A glutamate in a loop just past the end of a helix marks this site, placing a negative charge beside a stretch of hydrophobic side chains. It belongs to our target, a DNA-binding helix-turn-helix protein from Leptospira, possibly a single domain of it. Our binder is a nanobody, numbered sequentially rather than by an antibody scheme. Every structure and binding outcome here is computed, not measured.

The target: MKEKIEKILVKFELTQKALAQRIGVSQGNISDLFKGRTKALSFDAIHRLISEFDINPAWLFDIVGDDLMILSPKKIRDKQKKEVVEEFGILGKINTRPVLKEIVHSLVKMNDLKLEKVRVFIKEILS

The starting nanobody: QVQLVESGGGLVQAGGSLRLSCAASGNISGYYKMGWYRQTPGSQRELVATIIMSPSSPAGNTNYVDSVKGRFTISGDNAKNTVYLQMSSLKPEDTAVYYCNLKLLNRSTDELYNYWGQGTQVTVSS

In silico complex, binder last:
């Protein structure tokens, strides 16, 4: 994460203070990342980082190389950004809700037949 | 402190080629941006090309002004802190003083540093 943020600072010619202002975090949050006190930014900060600078999420998470750092064209970029940010939002909610986290850990151990039964049950609850 | 040493400028006929080099020396660590700008008399400096230099991966993430796309190629040698501009299919309008640039963030002071070379003349005759 810190290497990716450093590349963003360099590419866009930003101080840590200026980046913090653009993505709605404290300068201390950016500084803590570089000092090794934290390993990542919050999901909301990552969402803003992607949207403010048109960052390719696949680049940000080491799936593609530096030549694909920026999304293009804009229409495809906006769709891809929404999908990735949604998935990260779900992961964050799971991790902050202990009952939900327990349920998810149980679900990943199930075969597809059991998962289908769970899907039907969930649909009944939500109705 | 950072010093930049440029080379490779000169006089060339239209359609010809030149290769500019810029070697950076001094206390450089982390990621930094190098590039080339150019200036004609009476005008502001214009970006030509930039590249991100890296201690741990190949130099990359290049950017070009539209007027040089397909004709100029920027590349870097991270081990030597050196950037190159390969200029091909040169036109009289490419005539300018070409300046090497290095931009660096000092993370301790949260300050951007901006270093310039002395410039090298490129002249393209028709």
């Amino acid at each position: 994460m810190k290497e990716k943020i450093e590349k963003i600072l360099v590419k866009f010619e930003l101080t840590q203070k200026a980046l913090a202002q653009r993505i709605g975090v404290s300068q201390g949050n950016i500084s803590d990342l570089f000092k090794g006190r934290t390993k990542a930014l919050s999901f909301d900060a990552i969402h803003r980082l992607i949207s403010e600078f048109d960052i390719n999420p696949a680049w940000l998470f080491d799936i593609v190389g530096d030549d694909l750092m920026i999304l293009s064209p804009k229409k495809i970029r906006d769709k891809q950004k929404k999908e990735v940010v949604e998935e990260f939002g779900i992961l964050g909610k799971i991790n902050t809700r202990p009952v939900l986290k327990e349920i998810v850990h149980s679900l990943v151990k199930m075969n597809d037949l059991k998962l289908e039964k769970v899907r039907v049950f969930i649909k009944e609850i939500l109705s | 402190q950072v010093q930049l040493v440029e080379s490779g400028g000169g006089l060339v006929q239209a359609g010809g080629s030149l290769r500019l080099s810029c070697a950076a020396s001094g206390n450089i660590s982390g990621y930094y941006k190098m590039g080339w700008y150019r200036q004609t008399p009476g005008s502001q400096r214009e970006l030509v090309a930039t590249i991100i230099m890296s201690p741990s991966s190949p130099a990359g993430n290049t950017n070009y002004v539209d007027s040089v796309k397909g004709r100029f190629t920027i590349s870097g040698d991270n081990a030597k802190n050196t950037v190159y501009l390969q200029m091909s299919s040169l036109k009289p309008e490419d005539t300018a003083v070409y300046y090497c640039n290095l931009k660096l963030l000092n993370r301790s002071t949260d300050e951007l540093y901006n270093y310039w070379g002395q410039g090298t003349q490129v002249t393209v005759s028709s």

That glutamate is the target's E13, and the binder meets it with K33 from CDR1 and K103 from CDR3. Each step makes replacements in the reference, the best design so far, and is judged against it.

Does N106->S weaken or strengthen the binder's grip? Neither: the predicted grip is essentially unchanged. This CDR3 position makes no lasting contact as asparagine or serine. Nearby, the target's T15 trades the binder's L112 for L105, and R107 loses its backbone hydrogen bond to the target's Q16. The reference stays.

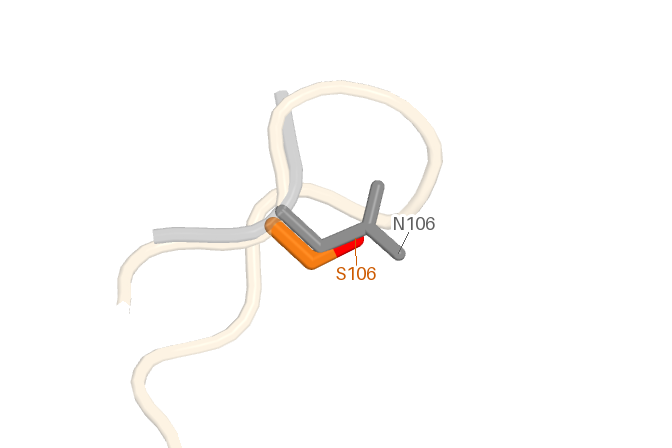
N106->S, with no target residue near enough to draw; close-ups show old side chains in gray, new ones in orange and target residues in blue. In every panel, a dashed line is a polar contact in that particular model; the text goes by what most predictions agree on, which may be fewer bonds.

Is Y31->F/Y32->S/L105->Y likely to make the binder stickier? No, likely less sticky. In CDR1, Y31 lies against the target's helical E3, E6 and K7, and Y32 grazes V10, while L105 in CDR3 touches the target's L9. The variant cannot be placed reliably, so we cannot say which replacement matters. We keep none.

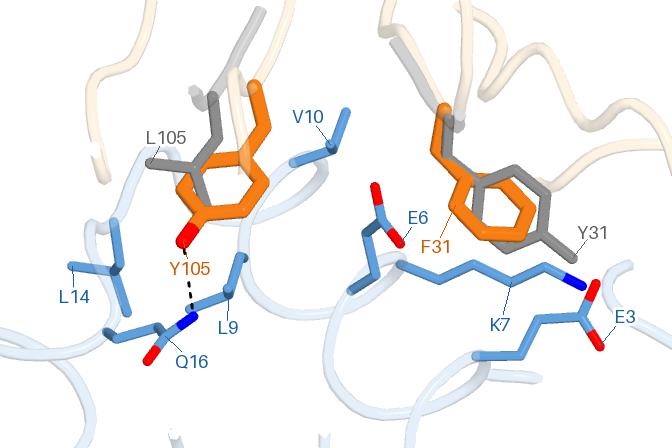
Y31->F and L105->Y, with target residues including E6, K7 and L9.

Does S57->M/L112->F favor or disfavor binding? It is predicted to do neither. S57 in CDR2 only brushes the target's K7 and D66, and methionine finds no steady partner. In CDR3, phenylalanine keeps leucine's contacts with the target's E13 and L14 but loses T15. A large hydrophobic group seems acceptable here, but the reference stands.

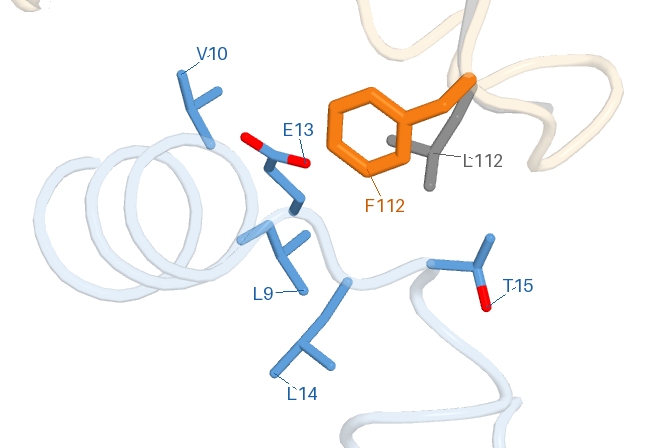
L112->F, with the target's E13, L14 and T15.

Does L112->V leave the binder better or worse off than the reference? Worse, by prediction. Leucine rests along the target's E13, L14 and T15, whereas the valine variant has no dependable placement. Valine is also hydrophobic, but shorter, so reach probably matters. Leucine stays.

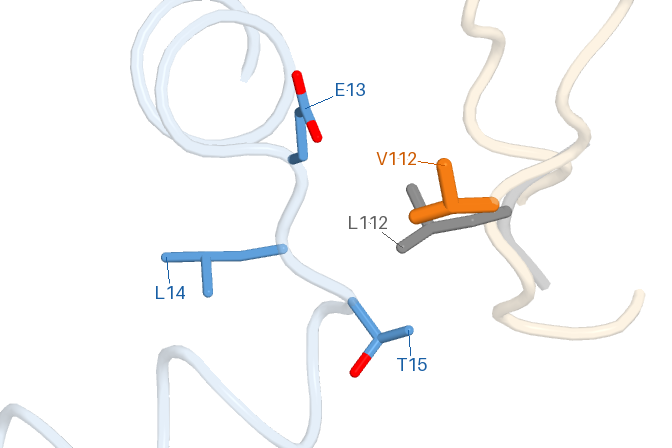
L112->V, with the target's E13, L14 and T15.

What does Y32->V/L112->K do to the grip? It weakens the predicted grip. Lysine might seem a natural partner for the target's E13, but it also brings charge to a contact with L14. With Y32's light touch on the target's V10 altered too, and no trustworthy complex to inspect, the cause is uncertain. Both are dropped.

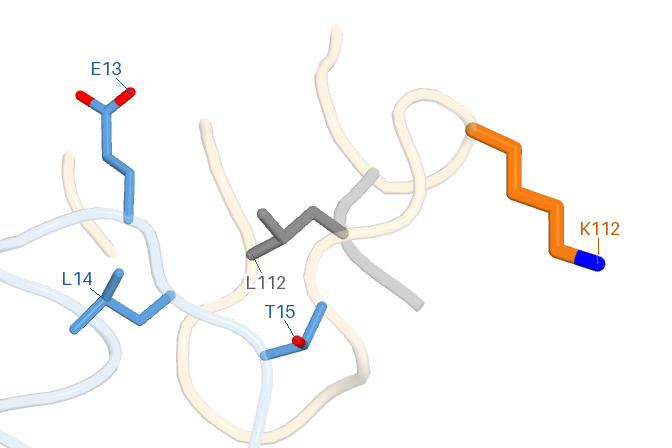
L112->K laid onto the earlier design's pose, with the target's E13, L14 and T15.

Should we expect a stickier binder from G30->N/Y31->E/R107->V? No, likely far less sticky. G30 skims the target's E6, while R107 in CDR3 forms a salt bridge with it and leans on F34. The variant removes that positive charge and adds a negative one near the target's E3 and E6. Repulsion is plausible, but no reliable pose confirms it, and we discard all three.

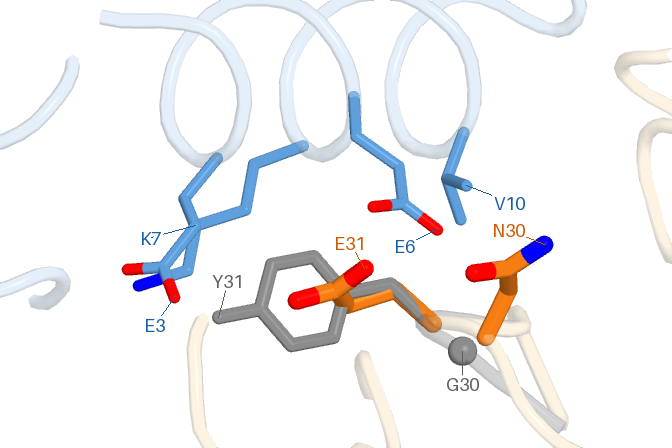
Y31->E and G30->N laid onto the earlier design's pose, with the target's E3, E6, K7 and V10.

Is binding favored by D110->L/L112->F? It is strongly disfavored in the prediction. D110 in CDR3 hydrogen-bonds to the target's Q27 and to the backbone of Q16 and K17. Aspartate suits the exposed backbone NH groups at the start of a helix, and leucine cannot bond to them. No convincing pose emerges, but L112->F was tolerated earlier, so suspicion falls on losing D110. Neither is kept.

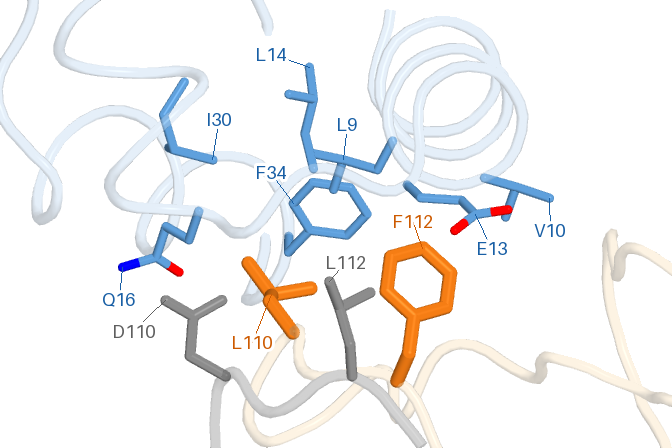
D110->L and L112->F, with target residues including E13, L14 and Q16.

Will the binder do better or worse with K33->I/R107->L? Much worse, as modelled. K33 pairs with the target's E13 and hydrogen-bonds to the backbone of K11, while R107 pairs with E6. Hydrophobic side chains can form neither salt bridge. The variant finds no reliable position, and this step cannot divide the blame. The reference holds.

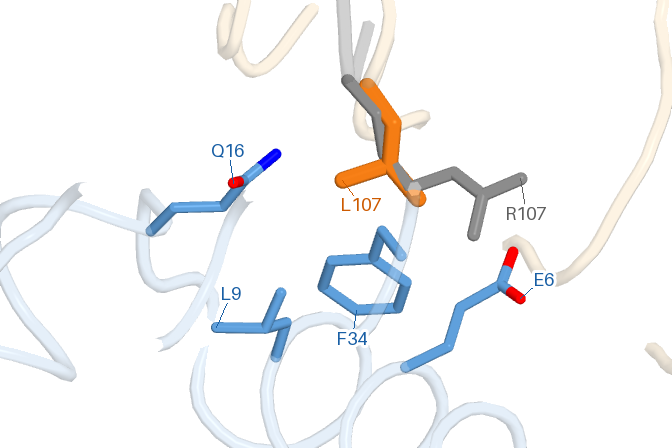
R107->L laid onto the earlier design's pose, with the target's E6, L9, Q16 and F34.

Does Y31->A loosen or tighten the grip? It tightens the predicted grip. Alanine gives up the target's E3 but still touches E6 and K7, and keeps the backbone hydrogen bond to E6. The binder's S57 gains hydrogen bonds to the target's K7 and D66, although K103 loses its salt bridge. Perhaps removing the ring lets the neighboring CDR2 settle against the target. This becomes the reference.

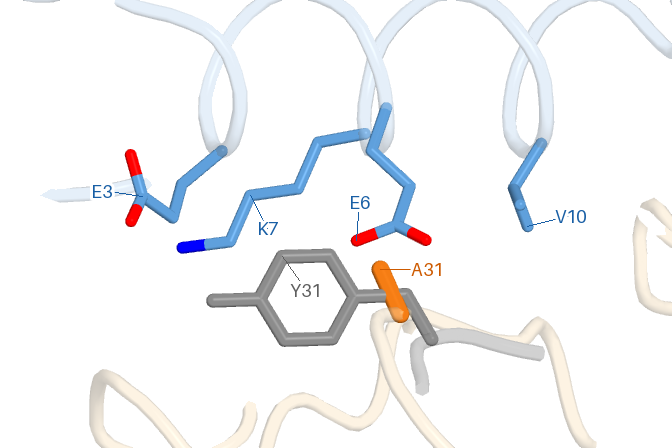
Y31->A, with the target's E3, E6, K7 and V10.

Is R107->K/D110->S likely to add stickiness? No, it likely takes some away. Lysine keeps the salt bridge to the target's E6 but loses F34 and the backbone bond to Q16. Serine still bonds to Q16 but no longer to K17 or Q27, and the binder's L112 slips off the target's L14 and T15. Keeping one charge and one polar group appears insufficient, and both replacements are set aside.

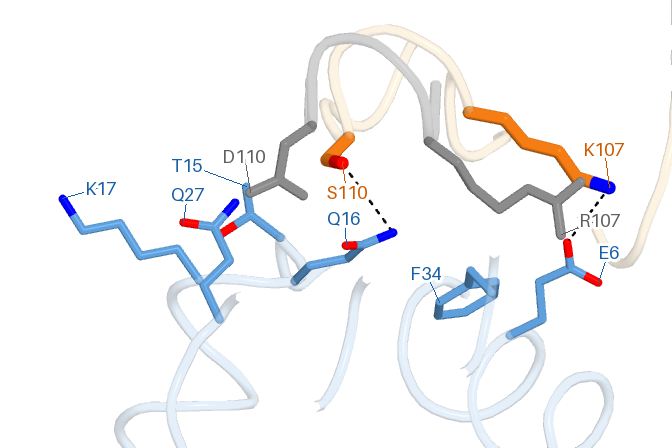
R107->K and D110->S, with the target's E6, Q16, K17, Q27 and F34.

Does L105->I/R107->L work for or against binding? It is predicted to favor binding. I105 touches the target's T15 as well as L9. L107 gives up the salt bridge yet nestles against the target's E6 and F34, keeping the backbone bond to Q16, and K103 regains its salt bridge with E13. We cannot split the credit, but position 107 evidently can do without charge, which points to K33->I as the likelier problem earlier. Both enter the reference.

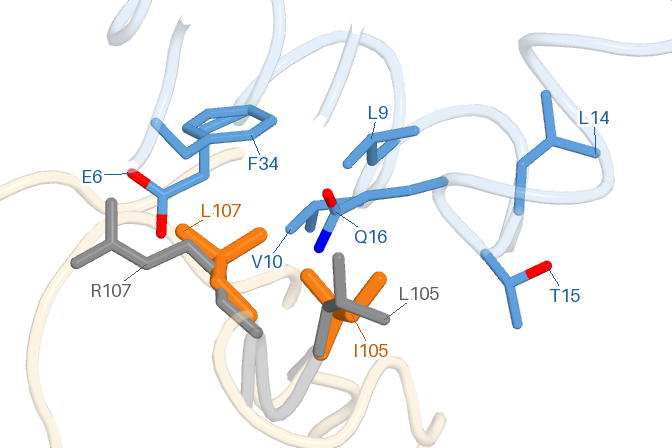
L105->I and R107->L, with target residues including E6, L9, T15 and F34.

Is binding better or worse after A31->V? Neither; predicted binding looks about equal. Valine retains alanine's contacts with the target's E6 and K7 and also reaches V10. There seems to be room for it, though the added contact brings no clear gain. Alanine remains.

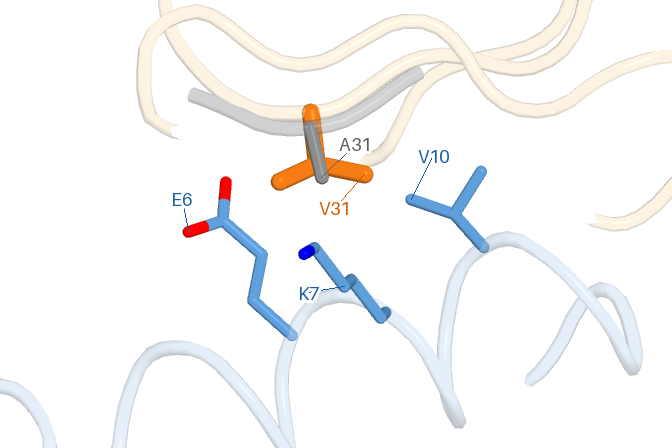
A31->V, with the target's E6, K7 and V10.

Which way does A31->R/S56->N move the grip? It weakens it in the prediction. Arginine forms salt bridges with the target's E3 and E6, but also sits near the positive K7. In CDR2, asparagine loses serine's hydrogen bond to E3, and the binder's S57 loses its bonds to K7 and D66. These costs may outweigh the new salt bridges, so the reference is unchanged.

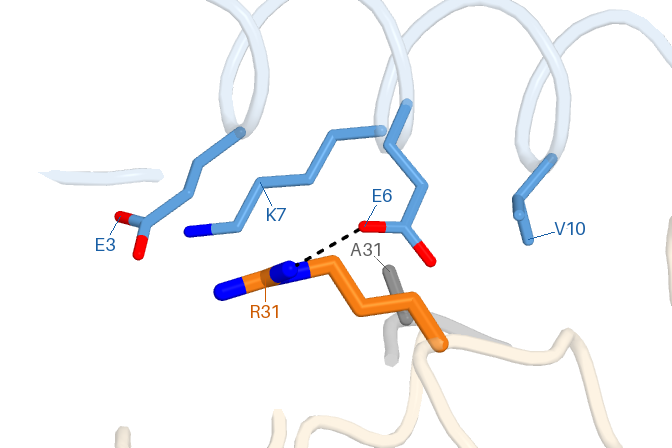
A31->R, with the target's E3, E6, K7 and V10.

Is the binder likely to be stickier with S29->P/A31->V/I52->L? Yes, likely stickier. In CDR2, I52 touches the target's K11, whereas leucine spreads across K7, V10 and K11, where lysine stems offer hydrophobic surface. The binder's A59 also gains a backbone-to-backbone hydrogen bond with the target's D67. V31 again reaches V10, and P29 in CDR1 trades a faint touch on E6 for no lasting contact. Valine alone made little difference, so leucine is a plausible contributor, though proline could help shape its loop. All three are carried forward.

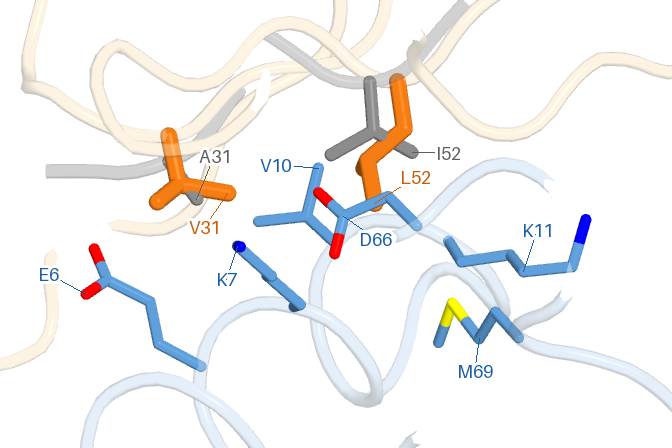
I52->L and A31->V, with target residues including K7, V10 and K11.

Does K33->Y/A59->Y/D110->Q favor or disfavor binding? It is predicted to disfavor it greatly. The binder moves to a different pose: Y33 meets the target's A58 and I63, Q110 meets A40, L41 and F61, and Y59 hardly reaches Q80 and E83. The old bonds from these positions to the target's E13, D67 and the Q16 region are gone, suggesting that they helped fix the orientation. We keep the reference.

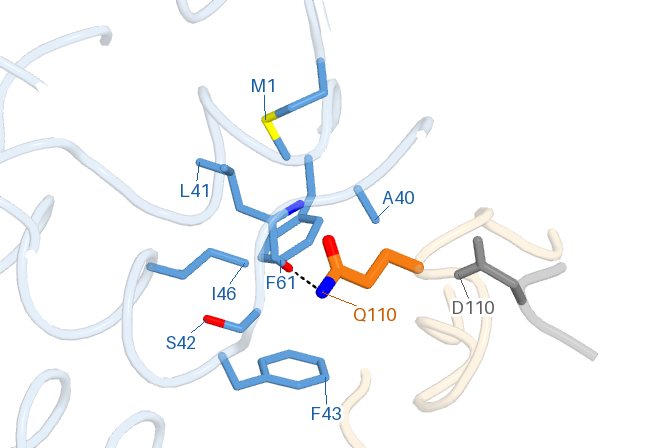
D110->Q with the old binder laid onto the new pose, near the target's A40, L41 and F61.

Does L52->N/S57->L leave binding better or worse than the reference? Far worse, by prediction. Asparagine puts a polar amide where leucine covered the target's V10 and neighboring lysines, and the new leucine at 57 replaces a serine resting on D66. The variant has no credible placement. Methionine was tolerated at 57 in an earlier background, making L52->N the stronger suspect, though it is not tested alone. Neither is adopted.

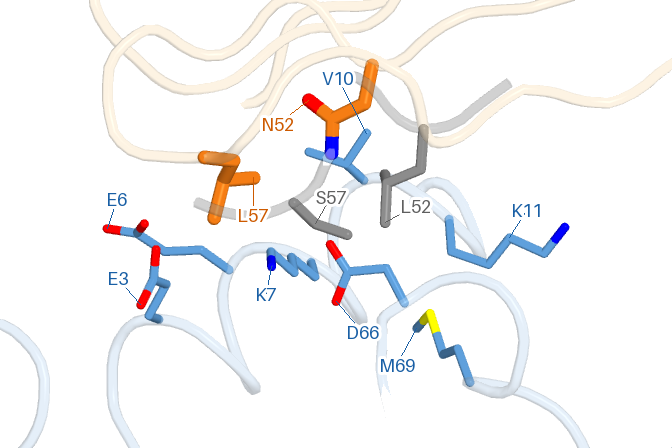
L52->N and S57->L, with target residues including K7, V10, K11 and D66.

The best design overall carries S29->P/Y31->V/I52->L/L105->I/R107->L. Its predicted binding is far better than that of the start, and its modelled interface is moderately confident.

Its sequence: QVQLVESGGGLVQAGGSLRLSCAASGNIPGVYKMGWYRQTPGSQRELVATILMSPSSPAGNTNYVDSVKGRFTISGDNAKNTVYLQMSSLKPEDTAVYYCNLKLINLSTDELYNYWGQGTQVTVSS

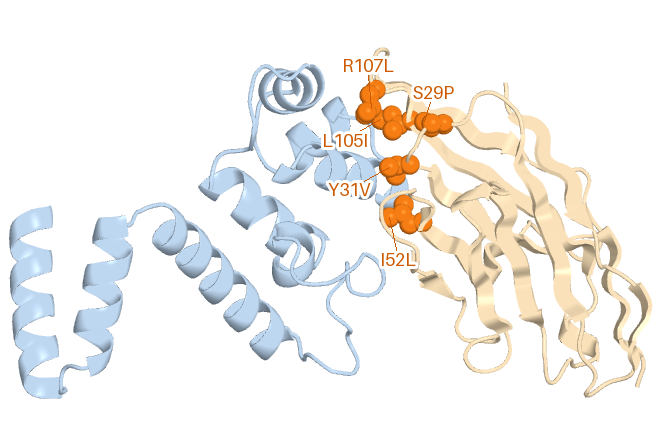
The whole final complex, with the target in pale blue, the binder in pale orange and side chains that differ from the start as orange spheres.

So what does this target want? The predictions favor compact or medium-sized hydrophobic side chains along its first helix: alanine or valine at binder position 31, leucine at 52 over the target's K7, V10 and K11, and isoleucine at 105 with leucine at 107, toward L9 and F34. Position 112 appears to need the reach of leucine or phenylalanine to cover the target's E13 and L14.

Around these, the favored designs keep their polar anchors. The binder's K33 and K103 face the target's E13, and D110 holds Q16, K17 and Q27. The binder's S56 bonds to the target's E3 and K7, while A59 and the framework residue N61 engage the loop around D66 and D67.

The predictions argue against shortening L112 and, with less certainty because other replacements came along, against giving up K33 or D110, making 52 polar, or putting charge at 31 or 112. An extra salt bridge is no guarantee of better predicted binding here, and a close hydrophobic fit can stand in for one.